Client: The target is a soluble P-type ATPase from Legionella.

Target sequence: MLTIDIPGFGDFCLNYALIDFNGTLAVDGKLIQGISEPLNCLSKHLELHIITGDGHGTAKAELEHINCTLTITPAENQAITKREYLHQLNPKETVAIGNGRNDAFILKESILGIAIMGEEGCAADALLSADLIMPSITLALNALQNPQRLRASLRY

Starting binder: SKEYNQAFVKFLAKEVLKALKKYGAEEHAAQHNGWFAQMRKAAKNGDDRALMRVHFRVNIPFVRALRGQGVTQNKASNIFQGFVDAFKELAQ

Predicted starting complex, target first:
Amino acid sequence: MLTIDIPGFGDFCLNYALIDFNGTLAVDGKLIQGISEPLNCLSKHLELHIITGDGHGTAKAELEHINCTLTITPAENQAITKREYLHQLNPKETVAIGNGRNDAFILKESILGIAIMGEEGCAADALLSADLIMPSITLALNALQNPQRLRASLRY
Amino acid sequence: SKEYNQAFVKFLAKEVLKALKKYGAEEHAAQHNGWFAQMRKAAKNGDDRALMRVHFRVNIPFVRALRGQGVTQNKASNIFQGFVDAFKELAQ
């Protein structure tokens, strides 16, 4: 559980992280180097959920040592499927992290949406739906463990 | 297909309930049986979206039930994904 107080934005408790795989945690189907430790550190405070269509077929192997729940979804209607997954967790207690057009619902509807403008880019719909934009997943994971960075960006 | 989905739900129910027993999490069996009843109805009706939603209702609490018995989150998740993969192999 992470408790965050941001003036003008709100006070909330995070219990879950719902994270896209390709373009967010991975480039060309490979987990970004150096994020296993930050992810596993975050998993001590949040229940991590990775949700993906797994187009490269690599997610299970790449996440083998990450303390998370992996859900592989059909390719069809991924945006709606991710939205339904968020509602199963609890939008009011979830940080959503993604880069894709099919992340727009979860980025907008979660209590905290973080768009990643990384090596695979970030869809305009994802960027416009999020509360916060980070240039890398590493910076997003670090911000969740340093709430003063979130306050600086989100306070009103 | 309806037949594929019905066979999948039957297979998944058997494996999940067996795993709950294996890992000492039988107290969760009644709740999981309730979700499998919903999945059977969705499969019989050809309601693929309802089936997908109930899929999450089984996966998430299954992982939590095994975590309550000292199984790591990623191991519990891999056990569940293994049931899905095994059925796909059998259905080919």

Consultant: All the structures and binding changes here are computed predictions, with nothing measured in the lab.

Client: The first mutant is Q73F. In helix 4, binder Q73 hydrogen-bonds to target T69, N67 and the L48 backbone, and rests against N67 and C68. Would Q73F be predicted to bind any differently from the starting design, our incumbent?

Consultant: Yes, far more weakly, and no reliable bound arrangement emerges. Phenylalanine cannot make the hydrogen bonds of glutamine's amide, which probably help anchor this helix.

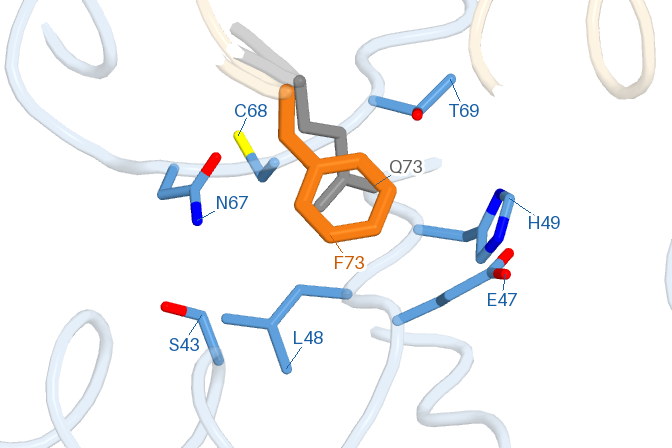
Q73F is shown near target L48, N67 and T69, with the old side chain gray, the new one orange and target residues blue. Each close-up shows one of several predicted models, with close polar atoms joined by dashes; some don't hold up in repeat predictions, and the text doesn't count them.

Client: Binder V63, in helix 3, only grazes target T69. Does V63H represent an improvement in predicted binding?

Consultant: No, a large regression. The histidine lies against target T69 and hydrogen-bonds to it, so the contacts don't explain the loss. An added hydrogen bond need not make a better design.

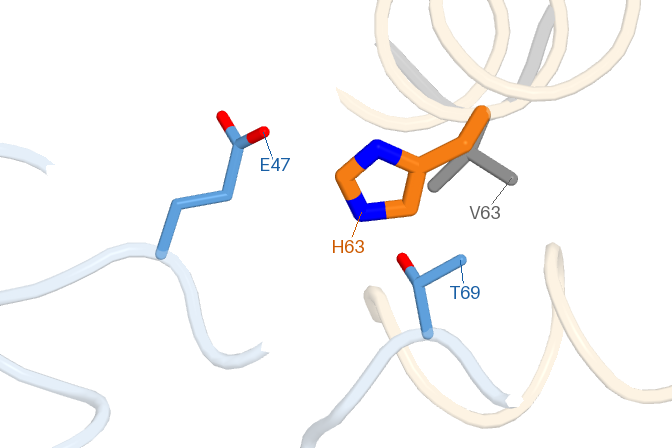
V63H is shown with target E47 and T69.

Client: Binder R64, in helix 3, forms a salt bridge with target E47. Binder N74, in helix 4, meets a target loop, touching I66 and hydrogen-bonding to the E64 backbone and, through its own backbone, to N67. Does R64I/N74E help or hurt?

Consultant: It hurts badly in the prediction, leaving the binder's placement uncertain. Isoleucine cannot form the salt bridge, and glutamate may be repelled by target E64, but the two effects can't be separated here.

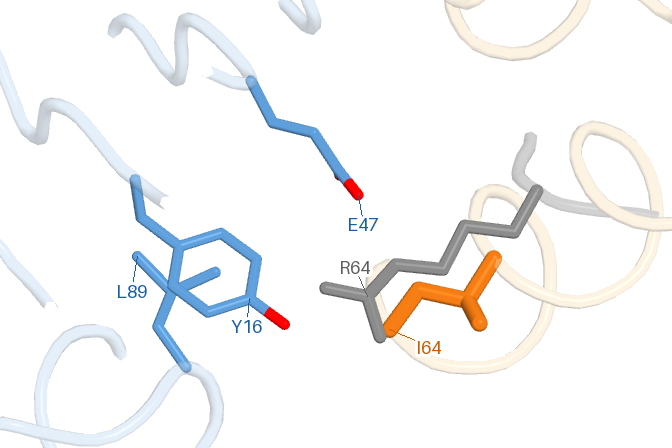
R64I is shown with target Y16, E47 and L89.

Client: Would N74Y alone, changing the asparagine on that loop, be expected to bind any differently from the incumbent?

Consultant: Yes, more weakly. The modelled hydrogen bonds to target E64 and N67 persist, but tyrosine leans on E64 instead of I66. The compact asparagine may simply fit the loop better.

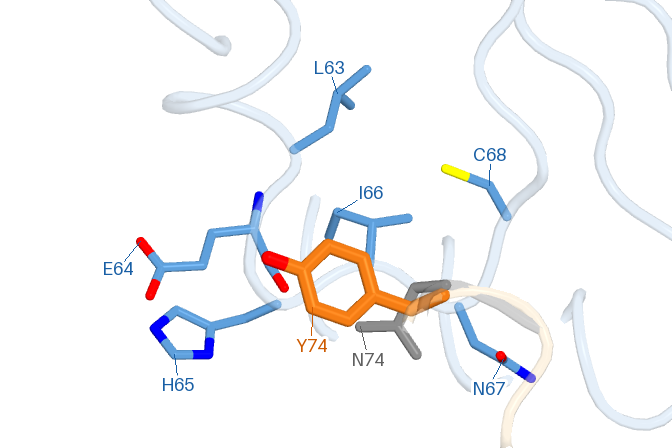
N74Y is shown with target E64, I66 and N67.

Client: In helix 3, binder F56 lies against target T71, T81, E84 and Y85, and binder I60 against target H49, Y85 and Q88. Does F56M/I60M improve predicted binding?

Consultant: No, it is a regression. M56 keeps only target T81 and Y85, while M60 trades target H49 for L89. Flexible methionines may fill this surface less well than a ring and a branched side chain, though neither edit can be blamed individually.

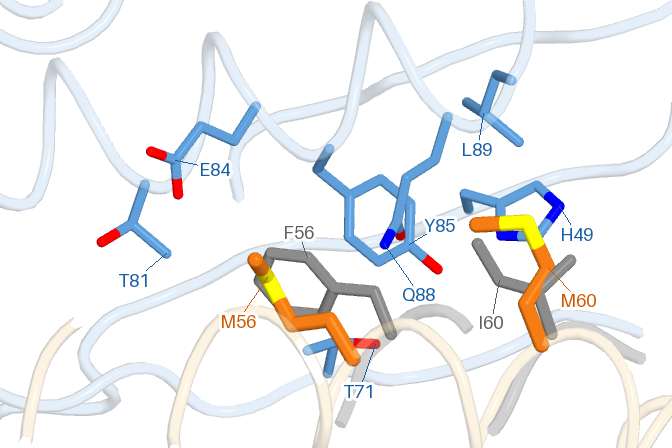
F56M/I60M is shown with target H49, T71, T81, Y85 and L89.

Client: R64L replaces the binder arginine that pairs with target E47. Does it help or hurt?

Consultant: It is predicted to hurt greatly, and the binder finds no convincing position on the target. With no second edit involved, this suggests that a hydrophobic side chain is a poor substitute for the charge pair.

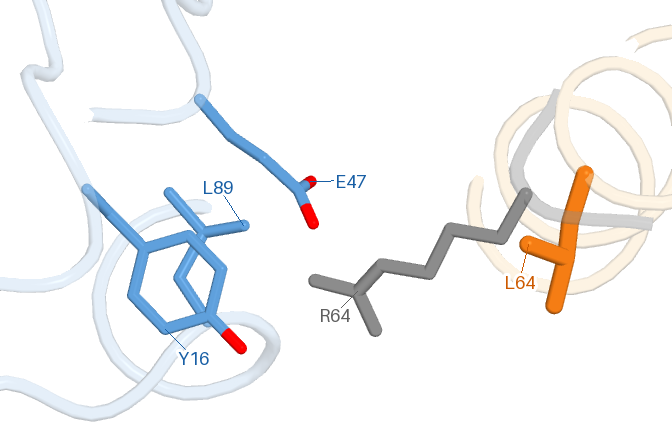
R64L is shown with target Y16, E47 and L89.

Client: Binder R57, in helix 3, just brushes target Q88, while binder N74 holds the target loop at E64, I66 and N67. Would R57S/N74M change predicted binding?

Consultant: Yes, it comes out weaker. S57 hydrogen-bonds to target Q88. M74 spreads over target E64, H65 and I66 but loses the hydrogen bond to the E64 backbone. That loss could outweigh the gains, although either edit may be responsible.

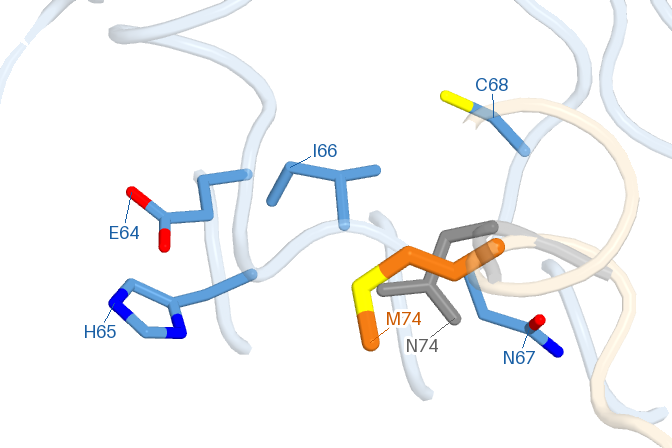
N74M is shown with target E64, H65 and I66.

Client: R64A cuts the binder's partner for target E47 down to a methyl group. Is that an improvement?

Consultant: No, a predicted regression. Alanine makes no lasting contact with the target. Binder R57 now settles against target Q88, but that apparently cannot make up for the missing salt bridge.

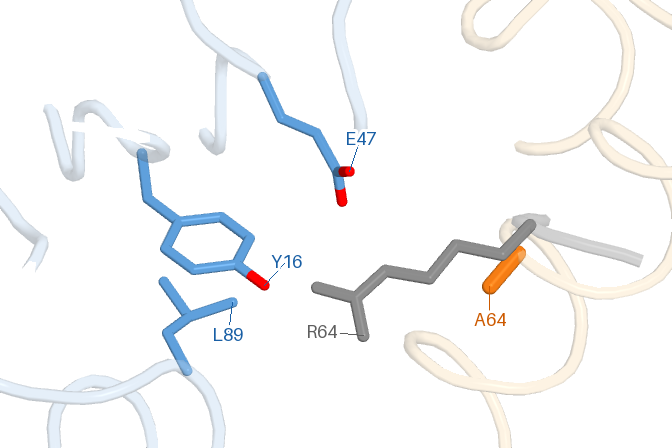
R64A is shown with target Y16, E47 and L89.

Client: And does R64Y, exchanging that same salt-bridging arginine for a polar aromatic residue, help or hurt?

Consultant: It hurts predicted binding severely. Tyrosine touches target E47 and hydrogen-bonds to it, but carries no charge. Binder F56 also loses target T71, and binder Q73 loses target N67, so the ring may disturb how both helices sit.

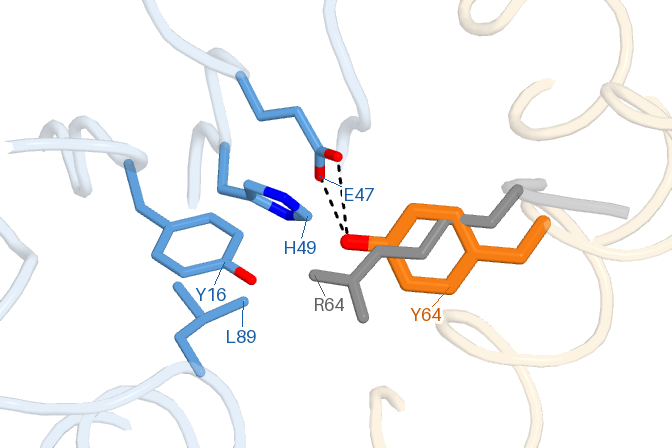
R64Y is shown with target Y16, E47 and H49.

Client: Binder I60 nestles among target H49, Y85 and Q88, and binder N74 bonds to the target E64 backbone. Would I60F/N74D be expected to bind any differently?

Consultant: Yes, far more weakly, with no trustworthy modelled complex to inspect. Phenylalanine may be too bulky, and aspartate swaps a hydrogen-bond donor for a negative charge near target E64. Either could contribute.

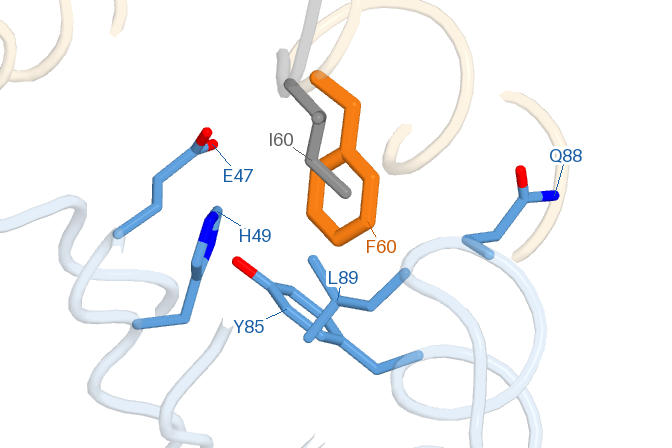
I60F is shown with target H49, Y85 and Q88.

Client: N74K/D85E changes the loop-binding asparagine along with binder D85, which forms a salt bridge from helix 4 to target K60. Does this mutant improve predicted binding?

Consultant: No, it regresses. E85 keeps the bridge, while K74 bonds to the backbone of target L63 instead of E64 and leaves I66. Helix 3 adds contacts with target Y16, Q88 and L89. The altered fit at the loop is a plausible cause, though it isn't isolated.

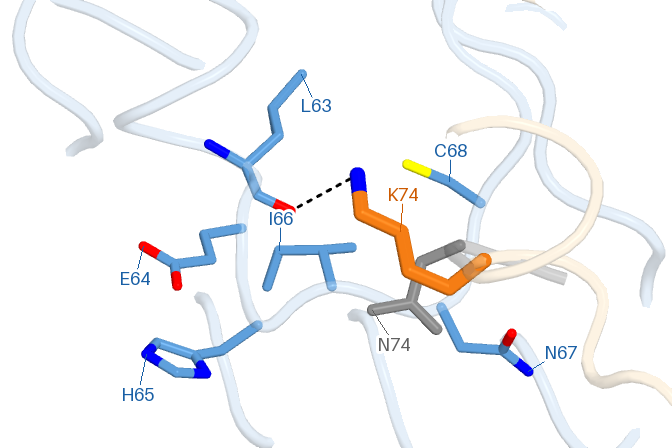
N74K is shown with target L63, E64 and I66.

Client: Binder R67, in helix 3, also forms a salt bridge with target E47. Does R67Y help or hurt?

Consultant: It hurts, according to the prediction. Tyrosine finds no stable partner, and binder F56 shifts from target T71 to Q88. Losing a positive charge near target E47 is the likely cost.

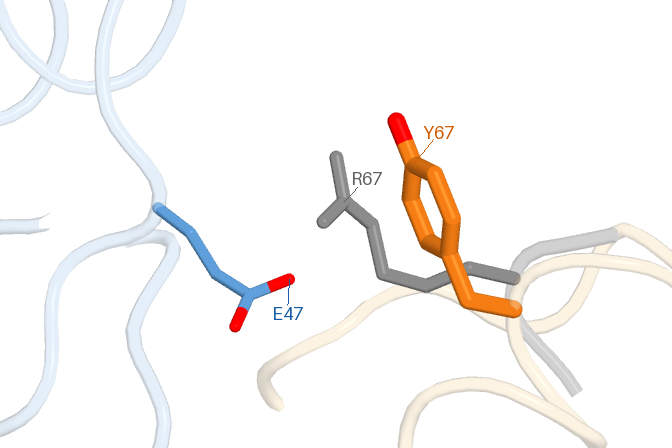
R67Y is shown with target E47.

Client: In helix 4, binder S77 touches target T69 and hydrogen-bonds to the L70 backbone, a turn from where binder N74 meets the loop. Would N74K/S77N alter predicted binding?

Consultant: Yes, it weakens. N77 retains serine's contacts, and K74 again reaches the target L63 backbone and gives up I66. Elsewhere, packing is gained at target Y16 and L89, while binder F56 and Q73 stop resting on target T71 and N67, respectively. Both mutants containing N74K fare worse, which casts suspicion on it without proof.

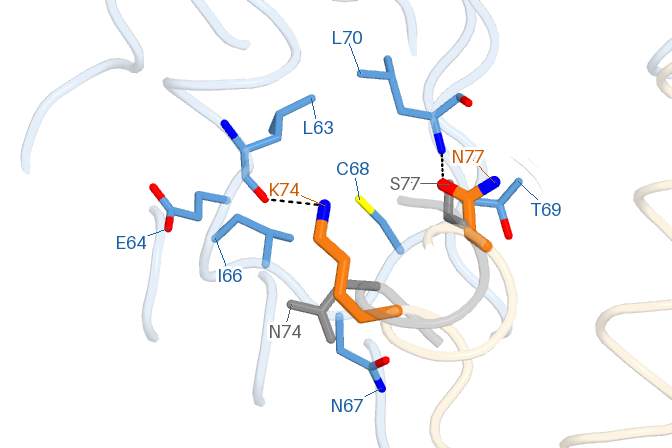
N74K/S77N is shown with target L63, E64, T69 and L70.

Client: Binder M52, in helix 3, sits against target P74 and T81. Does M52L represent an improvement?

Consultant: No; predicted binding is about the same. Leucine touches the same target residues, so either hydrophobic side chain seems adequate. The starting design remains the incumbent.

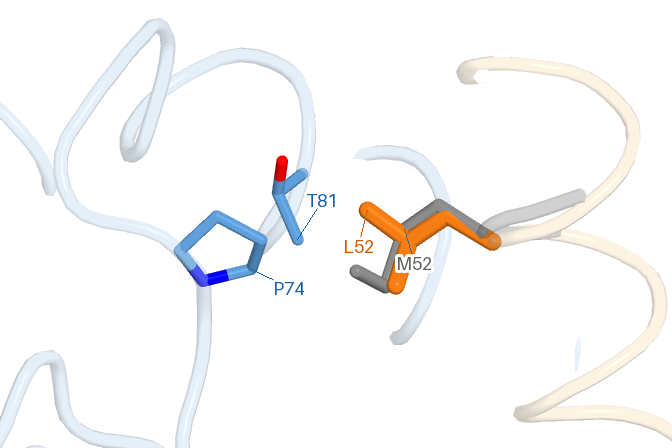
M52L is shown with target P74 and T81.

Client: Binder R53, in helix 3, lies along target E84 in a salt bridge, and binder N74 has its hydrogen bonds to the loop. Does R53D/N74L help or hurt?

Consultant: It is predicted to hurt a great deal, and no dependable binding mode appears. Aspartate would face the like charge of target E84, and leucine has no side-chain hydrogen bond to offer the loop. Their shares of the loss are unknown.

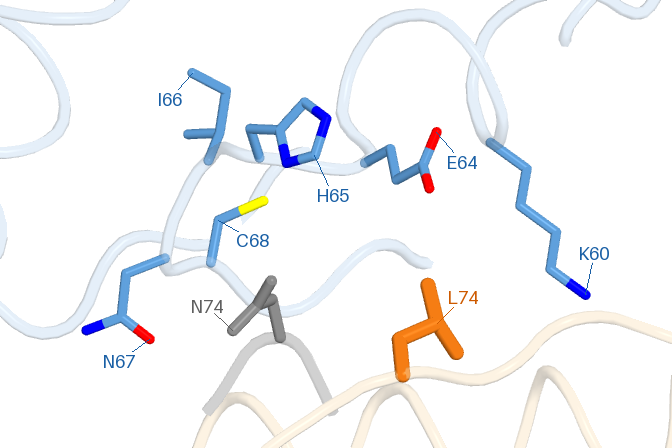
N74L is shown with target E64, I66 and N67, with the mutant laid onto the incumbent's pose.

Client: Binder P61, in helix 3, has no consistent contact with the target. Would P61Q be predicted to bind any differently from the incumbent?

Consultant: Yes, more strongly, and it becomes the new incumbent. Q61 has no consistent contact either, but binder R57 now rests on target Q88 and hydrogen-bonds to it, and the binder R53 backbone bonds to it too. Binder F56 loses target E84, and binder I60 loses target Q88. Proline lacks the backbone NH that a helix uses, so replacing it may let helix 3 sit more favorably.

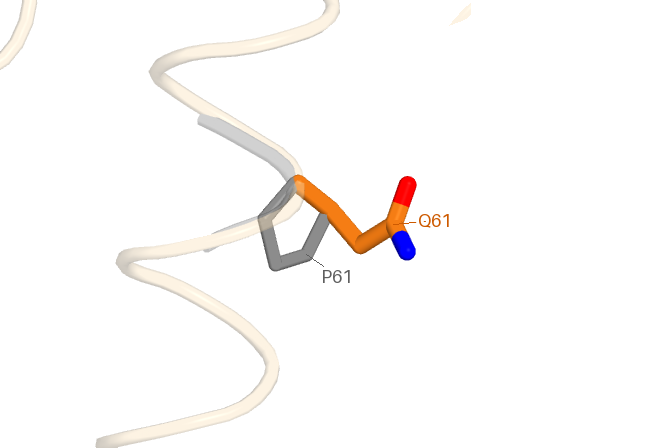
P61Q is shown, with no target residue close enough to be drawn.

Client: With P61Q in place, binder I60 touches target H49 and Y85, and binder S77 still meets target T69 and the L70 backbone. Is I60F/S77Y an improvement?

Consultant: No, a large predicted regression. F60 leaves target Y85 and contacts Y16, E47, H49 and L89, while Y77 keeps serine's contacts and adds packing on target L70. Hydrogen bonds from binder N59 to target T71 and from the binder R53 backbone to target Q88 disappear. One or both rings may push the helices out of position.

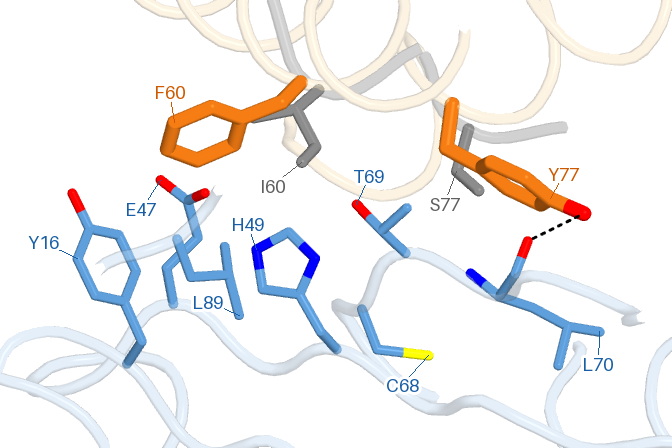
I60F/S77Y is shown with target Y16, H49, T69, L70 and L89.

Client: Binder R67 pairs with target E47, and binder N78, in helix 4, scarcely reaches target K60. Does R67K/N78R help or hurt?

Consultant: It helps in the prediction, and both edits join the incumbent. R78 hydrogen-bonds to the target K60 backbone and lies along K60 and E64, whereas K67 only skims target E47. Binder M52 and F56 gain packing on target E84, and binder I60 on target Q88. Binder R53 loses its salt bridge and its bond to target Q88, and binder R49 loses a hydrogen bond to target T81. The longer reach of R78 plausibly drives the gain, but neither edit appears alone.

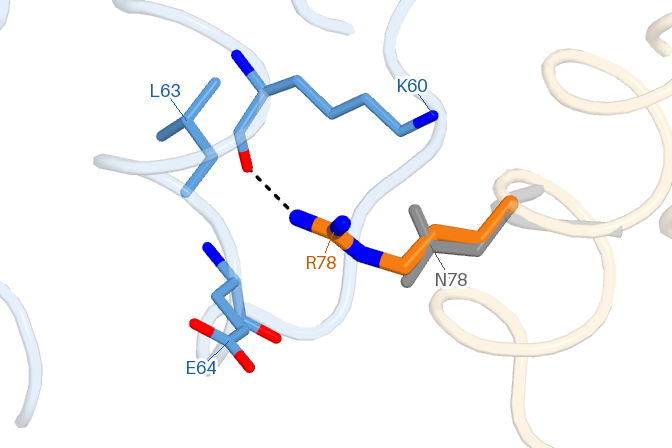
N78R is shown with target K60, L63 and E64.

Client: Which design is best overall?

Consultant: The one carrying P61Q/R67K/N78R. It is predicted to bind far better than the start, and its interface is modelled with confidence.

Final binder: SKEYNQAFVKFLAKEVLKALKKYGAEEHAAQHNGWFAQMRKAAKNGDDRALMRVHFRVNIQFVRALKGQGVTQNKASRIFQGFVDAFKELAQ

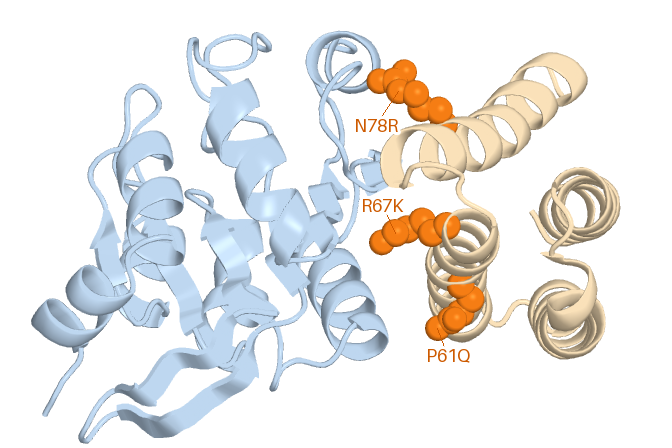
The whole final complex is shown, with the target pale blue, the binder pale orange and the side chains of P61Q/R67K/N78R as orange spheres.

Client: So what does this target want from a binder?

Consultant: The predictions favor a hydrophobic center on helix 3 with polar contacts around it. Aromatic F56 and branched I60 on the binder cover the surface around target Y85, and binder position 52 accepts methionine or leucine. On either side, binder R49 and R64 pair with target E84 and E47, respectively. The case for R64 is especially clear, since alanine, leucine and tyrosine each do worse. Binder R57 and N59 add hydrogen bonds to target Q88 and T71.

On helix 4, they favor side chains that hydrogen-bond to the target's backbone: amides at binder positions 73 and 74, a small serine at 77 and, in combination with lysine at 67, arginine at 78. Binder D85 supplies a negative charge for target K60. Every mutant that changes binder N74 does worse, though only N74Y tests it alone.

On the binder, the predictions argue against proline at 61, where glutamine does better, against uncharged replacements at 64, and against rings at 63, 67, 73 or 74. Rings at 60 and 77, and methionines at 56 and 60, also look unfavorable, though that evidence comes only from paired edits.